# Antibody substitutions against a BrnT family toxin

A cysteine marked the site on this BrnT family toxin from Chloroflexota, just where a loop entered a strand that began hydrophobic and turned acidic. The binder was an antibody Fv. All structures were modelled, and effects on binding were predicted from those models rather than measured.

Target: MFVPLLFRTEQPCILIDEECVGDELREQVIGMTEDWRVLRVIYTFREEVIRIISARTATPAERRAYEEA

Starting Fv: VH: QVQLVQSGAEVKKPGSSVKVSCKASGGSLFFHRISWVRQAPGQGLEWMGGIRLSKGTPNYAQKFQGRVTITADESTSTAYMELSSLRSEDTAVYYCARGSPKGFGIPLFSYYTLDIWGQGTTVTVSS VL: QSALTQPASVSASPGQSITISCTGTSSDVRYIIALSWYQQHPGKAPKLLIFDASRRASGVSHRFSGSKSGNTASLTISGLQAEDEADYYCSSFTYRGRLVFGTGTKVTVL

Structure prediction before any mutation:
Amino acid sequence: MFVPLLFRTEQPCILIDEECVGDELREQVIGMTEDWRVLRVIYTFREEVIRIISARTATPAERRAYEEA
Amino acid sequence: QVQLVQSGAEVKKPGSSVKVSCKASGGSLFFHRISWVRQAPGQGLEWMGGIRLSKGTPNYAQKFQGRVTITADESTSTAYMELSSLRSEDTAVYYCARGSPKGFGIPLFSYYTLDIWGQGTTVTVSS
Amino acid sequence: QSALTQPASVSASPGQSITISCTGTSSDVRYIIALSWYQQHPGKAPKLLIFDASRRASGVSHRFSGSKSGNTASLTISGLQAEDEADYYCSSFTYRGRLVFGTGTKVTVL
């Protein structure tokens, strides 16, 4: 699965968590989309490909933390 | 502004342990990490490990796996680094530093930068 | 080996430009994406200069610039000044999220 460009390059992207599941590194990020939504995205990186595991709208607390960054 | 204040200098004997504290104050650390970095006299910087205060799950450098224990107390915004089985080559300045998870553009890959540093704690191991 | 290798020392006269290289293994793509640079004066804690390979930290002089190509990143100091005499470290991450510092470069202003 390919990861399309979801976030604006001029806006911050916050790494909020990382963990290894088996031999695979998973990262959780909060970023701003082209239509100005703040999403929390879980993805993995393998062989130079980003694969999205899940994506959702940031919670109010997560959005506040993102905006304060 | 966020500040990191470390515990005072320590003199230890070989075979003992040392525990250094790092208290964060003056700001939100919701997504931030505390990393531990040491520097022996005349030597380079060496990352030992780190912890996210809110999750309490440490990550260790392979070299220190099994000898270092990093913990956090979220209620006091304090991280701790304990190094066991001390040897003379563990003589160093030990820094804590805040890991900022902020980046730009495409998603980060375990990216964070050490943007605020504590004052350092000198640990001397001598017989 | 995931070590980041830097030259041990670099020197130049005031007003000149220098470039410090930082080379990682080709198997760790993170050395290309998430590389940072730190400056350390004697007896002081390190200070963040550059993050994300080329972005300056707040308050850092535009005389400092960063770039990357392949598995090598570079820090360039233009208009060298006496205050730039310090040790410089690159830093990046392994695939397992472990931070790695480069071997360090001592910059001497002649």

Numbering is sequential along each chain. Binder residues are labelled heavy or light, and unlabelled residues are the target's. Each variant was made from, and compared with, the best design so far, called the template.

At the start, heavy CDR-H3 made backbone hydrogen bonds with Cys13 and Leu15, while basic side chains from CDR-H1 and CDR-H2 met Asp17 and Glu18.

## 1. Heavy Gly103

With serine in place of heavy Gly103, predicted affinity went down. The CDR-H3 glycine had bonded backbone to backbone with Cys13, and the variant could not be placed reliably. The loop may have needed glycine's compactness or conformational freedom.

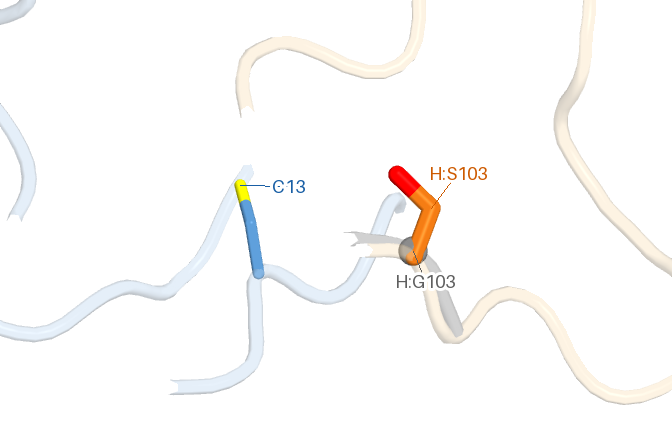
Serine in place of heavy Gly103 near Cys13, with the old side chain gray, the new orange and target residues blue. The close-ups each come from a single predicted structure, whose polar contacts are dashed; the description keeps to bonds found in a majority of the models.

## 2. Heavy Lys55 and Phe109

With histidine in place of heavy Lys55 and aspartate in place of heavy Phe109, the modelled complex seemed about as tightly bound. The lysine's salt bridge to Asp17 disappeared, as did the phenylalanine's packing on Phe45 and backbone bond to Glu27. Heavy Tyr112 gained packing on Glu27, but the contacts did not explain the tolerance. The template was kept.

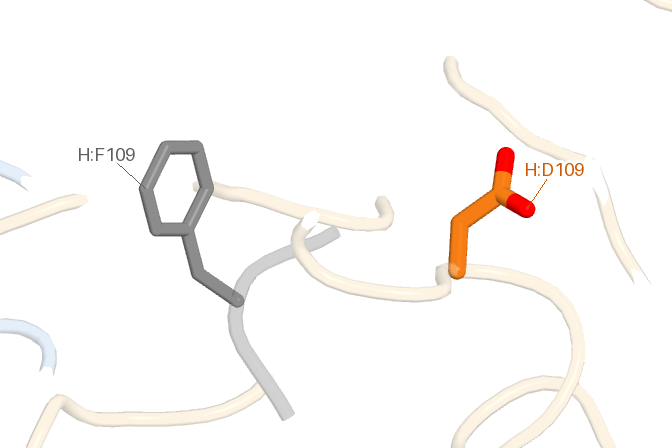
Aspartate in place of heavy Phe109, with the old binder overlaid on the new pose and no target residue near enough to draw.

## 3. Heavy Pro101 and light Gly97

Asparagine in place of heavy Pro101 and lysine in place of light Gly97 yielded a tighter predicted binder. The asparagine kept the backbone bond with Leu15 and packed against Ile14 instead of Leu15, while the lysine found no lasting partner. Heavy Ile106 reached Ile50 and heavy Phe109 reached Leu25, suggesting a better-seated CDR-H3. Both substitutions entered the template.

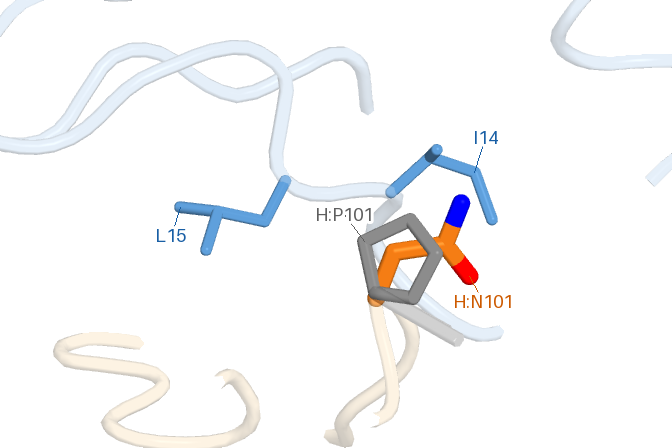
Asparagine in place of heavy Pro101, beside Ile14 and Leu15.

## 4. Heavy Pro107 and Tyr111

As a result of glutamate in place of heavy Pro107 and aspartate in place of heavy Tyr111, predicted affinity fell sharply, and no dependable pose emerged. The proline had rested on Tyr43, Phe45 and Ile50, and the tyrosine on Leu15 and Glu18. Carboxylates probably suited neither the hydrophobic patch nor the acidic strand.

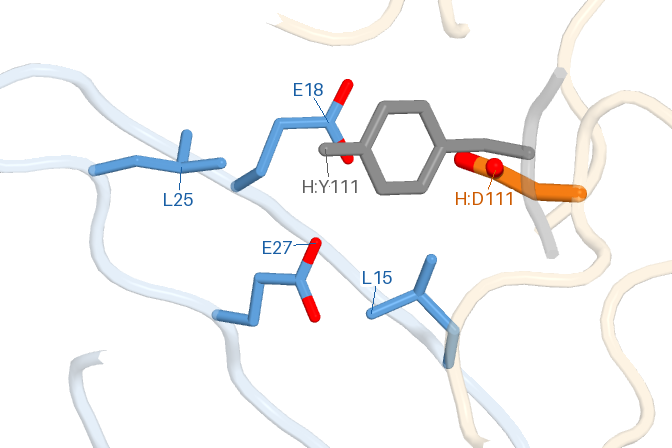
Aspartate in place of heavy Tyr111, with Leu15, Glu18, Leu25 and Glu27.

## 5. Heavy Arg52 and light Tyr95

Under tyrosine in place of heavy Arg52 and glutamate in place of light Tyr95, computed affinity dropped, and the pose was uncertain. The arginine had formed salt bridges with Asp17 and Glu18, which tyrosine could not reproduce. Light Tyr95 had lain against Cys20 and Asp23, where a negative charge could have been repelled.

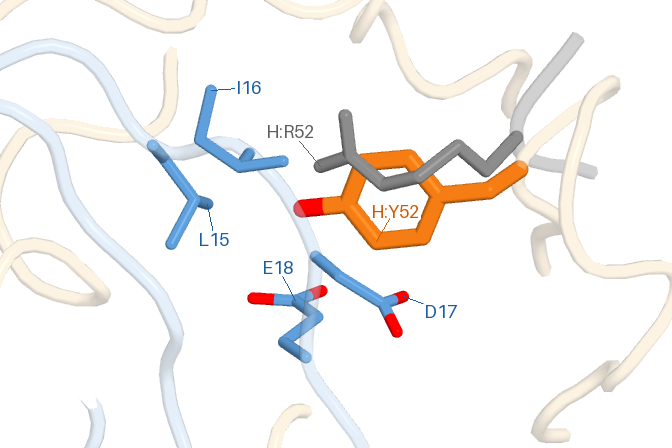
Tyrosine in place of heavy Arg52, along the strand from Leu15 to Glu18.

## 6. Heavy Lys102 and light Tyr31

With proline in place of heavy Lys102 and leucine in place of light Tyr31, the modelled complex seemed more loosely bound and its arrangement was unclear. The lysine had packed on Ile14 and Ala69, whereas the tyrosine only grazed Glu48. Losing the lysine's reach may have mattered, though neither change was tested alone.

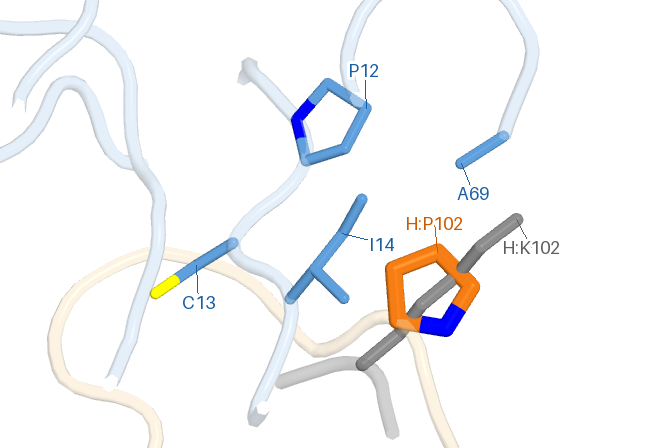
Proline in place of heavy Lys102, with Pro12, Cys13, Ile14 and Ala69.

## 7. Heavy Lys55

Arginine in place of heavy Lys55 gave a tighter predicted binder and was carried forward. The local contacts did not explain this, since the lysine's salt bridge with Asp17 gave way to a glancing touch. The benefit may have been indirect, as heavy Tyr111 gained a hydrogen bond to the Ile16 backbone and heavy Tyr112 one to Glu18, although heavy Arg52 lost its bridge to Glu18.

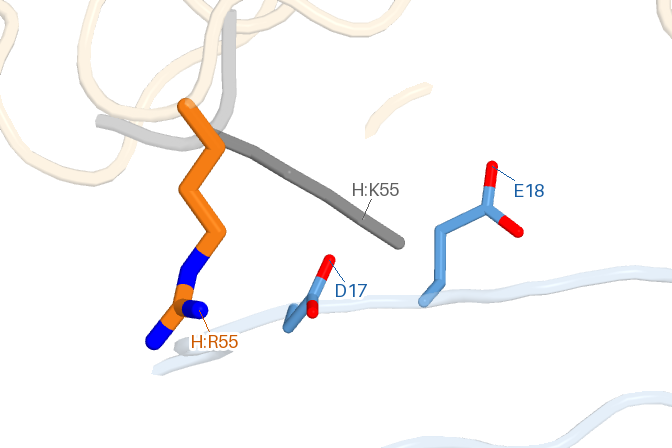
Arginine in place of heavy Lys55, near Asp17 and Glu18.

## 8. Heavy Tyr111 and light Ile33

Following serine in place of heavy Tyr111 and tyrosine in place of light Ile33, predicted affinity increased. The serine gave up the old ring's broad contact along the strand but hydrogen-bonded to Glu18. In CDR-L1, where isoleucine had made no steady contact, tyrosine packed on Phe45 and Glu48 and hydrogen-bonded to the latter. Heavy Arg52 regained Glu18 and heavy Arg55 paired with Glu19, perhaps using the room freed by serine. Both substitutions joined the template.

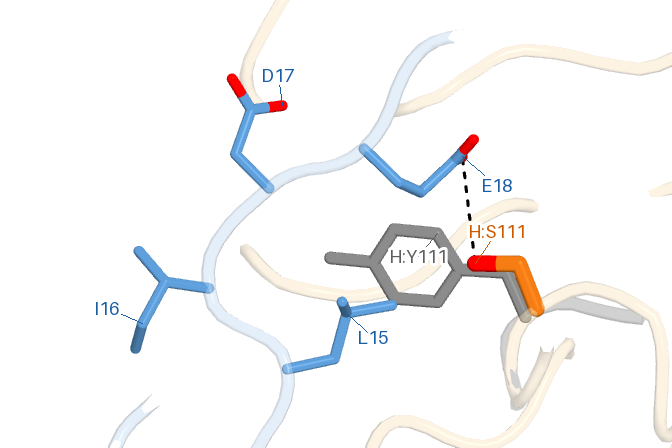
Serine in place of heavy Tyr111, beside Leu15, Ile16, Asp17 and Glu18.

## 9. Heavy Phe104 and light Phe93

Under methionine in place of heavy Phe104 and isoleucine in place of light Phe93, computed affinity went down steeply. Methionine still covered Glu10, Gln11 and Pro12, though perhaps less well than a flat ring. Isoleucine lost the packing on Cys20, and light Tyr95 slipped off Cys20 and Glu24, suggesting that CDR-L3 had been disturbed.

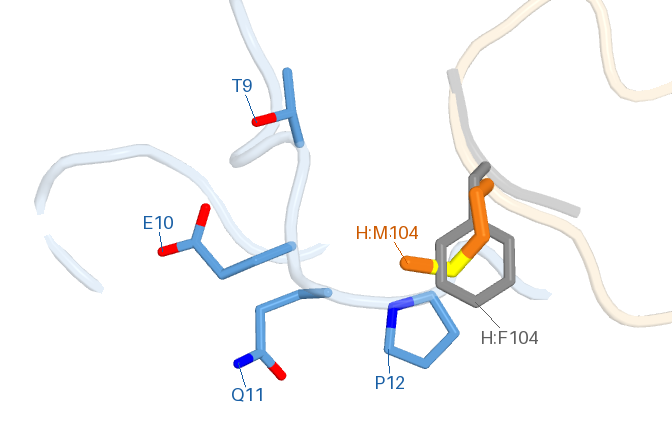
Methionine in place of heavy Phe104, against the loop from Thr9 to Pro12.

## 10. Heavy Gly103 and light Tyr33

With aspartate in place of heavy Gly103 and phenylalanine in place of light Tyr33, the modelled complex seemed far more loosely bound. The backbone bond with Cys13 survived, but heavy Ile106 left Phe7 and heavy Pro107 left Phe45, consistent with a shifted loop. Lacking a hydroxyl, the new phenylalanine kept Phe45 but lost Glu48.

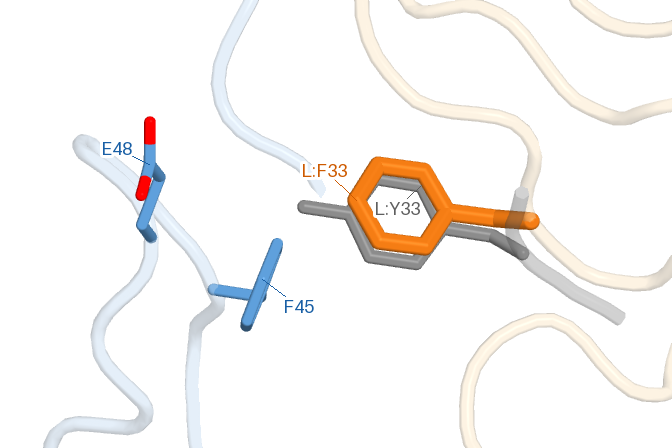
Phenylalanine in place of light Tyr33, with Phe45 and Glu48.

## 11. Light Tyr95 and Arg98

Arginine in place of light Tyr95 and glutamine in place of light Arg98 produced a looser predicted binder. The tyrosine had spanned Cys20, Asp23, Glu24 and Leu25 and bonded to the Phe45 backbone, while light Arg98 had bonded to the Cys20 backbone. Neither replacement held a contact. Both charges had now been tried at light 95, suggesting that the ring's fit mattered more than charge.

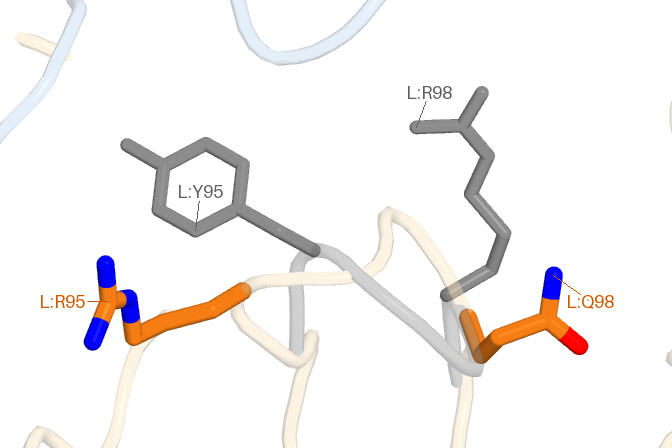
Arginine in place of light Tyr95 and glutamine in place of light Arg98, with the old binder overlaid on the new pose and no target residue within drawing range.

## 12. Heavy Gly103 and light Tyr31

As a result of asparagine in place of heavy Gly103 and leucine in place of light Tyr31, predicted affinity decreased. The Cys13 backbone bond persisted, but heavy Pro107 came off Phe45 and Ile50, again hinting that a side chain at heavy 103 displaced the loop. The leucine lost the tyrosine's packing on Glu48.

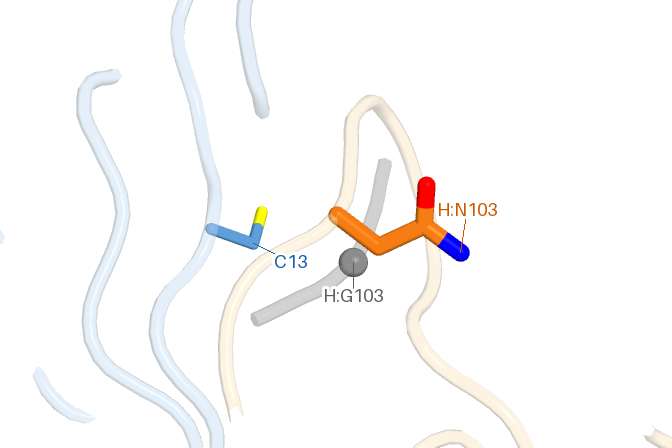
Asparagine in place of heavy Gly103, next to Cys13.

## 13. Heavy Lys102 and Pro107

Under valine in place of heavy Lys102 and tyrosine in place of heavy Pro107, computed affinity fell a long way. The shorter valine kept Ile14 but missed Ala69. The tyrosine lay against Cys13 instead of Phe45 and Ile50, and heavy Leu108 lost Cys13. Proline's shape probably mattered to the seating of the loop.

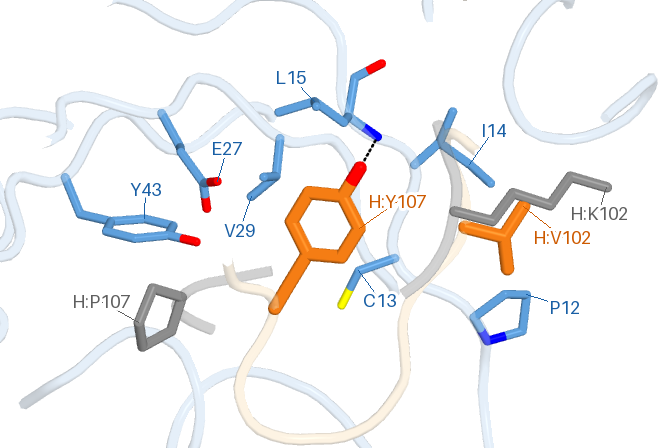
Tyrosine in place of heavy Pro107 and valine in place of heavy Lys102, with target residues including Cys13, Ile14 and Tyr43.

## 14. Heavy Leu108

With glycine in place of heavy Leu108, the modelled complex seemed much more loosely bound. Leucine had packed among Cys13, Leu15 and Val29 and made a backbone bond to Glu27, whereas glycine merely brushed Glu27 and Tyr43. Heavy Ile106 also lost Phe7 and Tyr43. This lone substitution pointed to the leucine as a hydrophobic anchor.

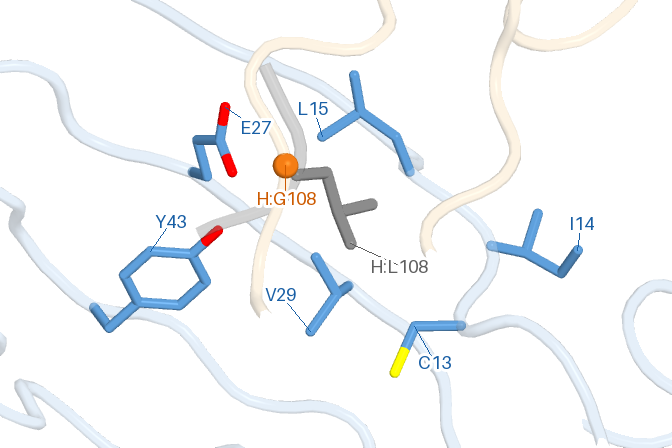
Glycine in place of heavy Leu108, with target residues including Cys13, Leu15, Glu27 and Val29.

## 15. Heavy Gly103 and Pro107

Aspartate in place of heavy Gly103 and threonine in place of heavy Pro107 yielded a far looser predicted binder. The Cys13 backbone bond remained, but threonine held neither Phe45 nor Ile50. Heavy Leu108 moved from Cys13 toward Tyr43 and Phe45, so the loop appeared to have rearranged, through either change or both.

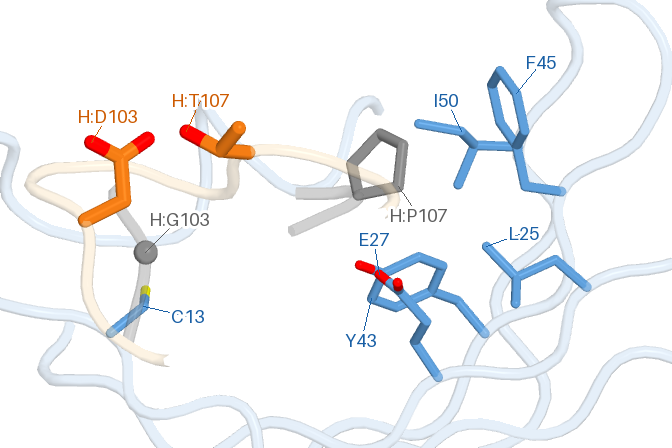
Aspartate in place of heavy Gly103 and threonine in place of heavy Pro107, with target residues including Cys13, Phe45 and Ile50.

## 16. Heavy Phe31 and Tyr112

Following leucine in place of heavy Phe31 and arginine in place of heavy Tyr112, predicted affinity declined. Leucine kept the packing on Ile16, and arginine turned a faint contact with Glu18 into a salt bridge. However, heavy Ser111 lost packing on Glu18, light Phe93 left Cys20, and light Tyr95 lost its bond to Phe45. These losses may have outweighed the new ion pair.

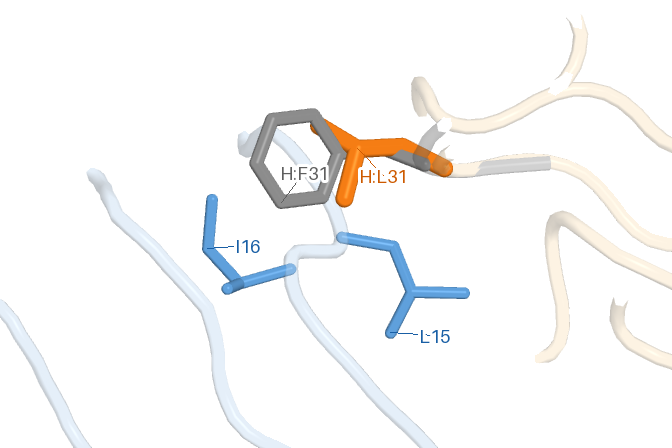
Leucine in place of heavy Phe31, beside Leu15 and Ile16.

## The resulting design

Variant 8 was the best overall, carrying heavy Arg55, Asn101 and Ser111 with light Tyr33 and Lys97. It was predicted to bind far better than the starting Fv, with moderate confidence in the interface.

Final Fv: VH: QVQLVQSGAEVKKPGSSVKVSCKASGGSLFFHRISWVRQAPGQGLEWMGGIRLSRGTPNYAQKFQGRVTITADESTSTAYMELSSLRSEDTAVYYCARGSNKGFGIPLFSSYTLDIWGQGTTVTVSS VL: QSALTQPASVSASPGQSITISCTGTSSDVRYIYALSWYQQHPGKAPKLLIFDASRRASGVSHRFSGSKSGNTASLTISGLQAEDEADYYCSSFTYRKRLVFGTGTKVTVL

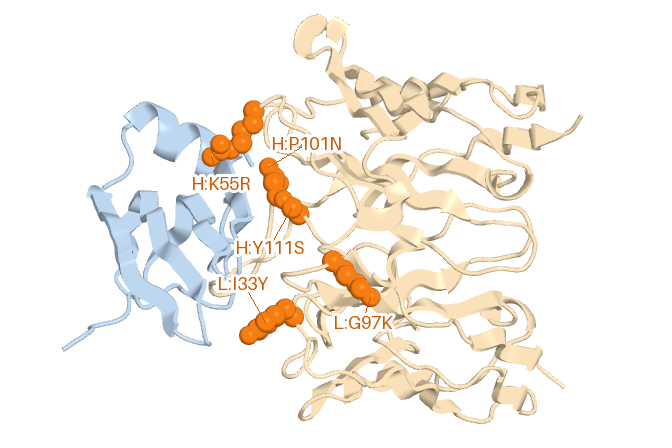
The final complex, with the target pale blue, the binder pale orange and side chains that differ from the start as orange spheres.

## What the target wanted

The predictions favored a CDR-H3 whose backbone paired with Cys13 and Leu15, with glycine at heavy 103 and leucine at heavy 108 packed among Cys13, Leu15 and Val29. Single substitutions supported both choices. Paired substitutions suggested keeping proline at heavy 107 on Phe45 and Ile50, lysine at heavy 102 and phenylalanine at heavy 104.

Along Asp17, Glu18 and Glu19, the models favored arginines at heavy 52 and 55, accompanied by a small hydrogen-bonding serine at heavy 111. On the light chain they favored aromatic rings at 93 and 95 near Cys20, arginine at 98, and a tyrosine at 33 that could both pack on Phe45 and bond to Glu48.

The predictions argued against adding a side chain at heavy 103, emptying heavy 108 or replacing heavy Pro107. Carboxylates at heavy 111 or light 95 also looked unfavorable, and an extra salt bridge did not ensure a gain when packing was lost elsewhere.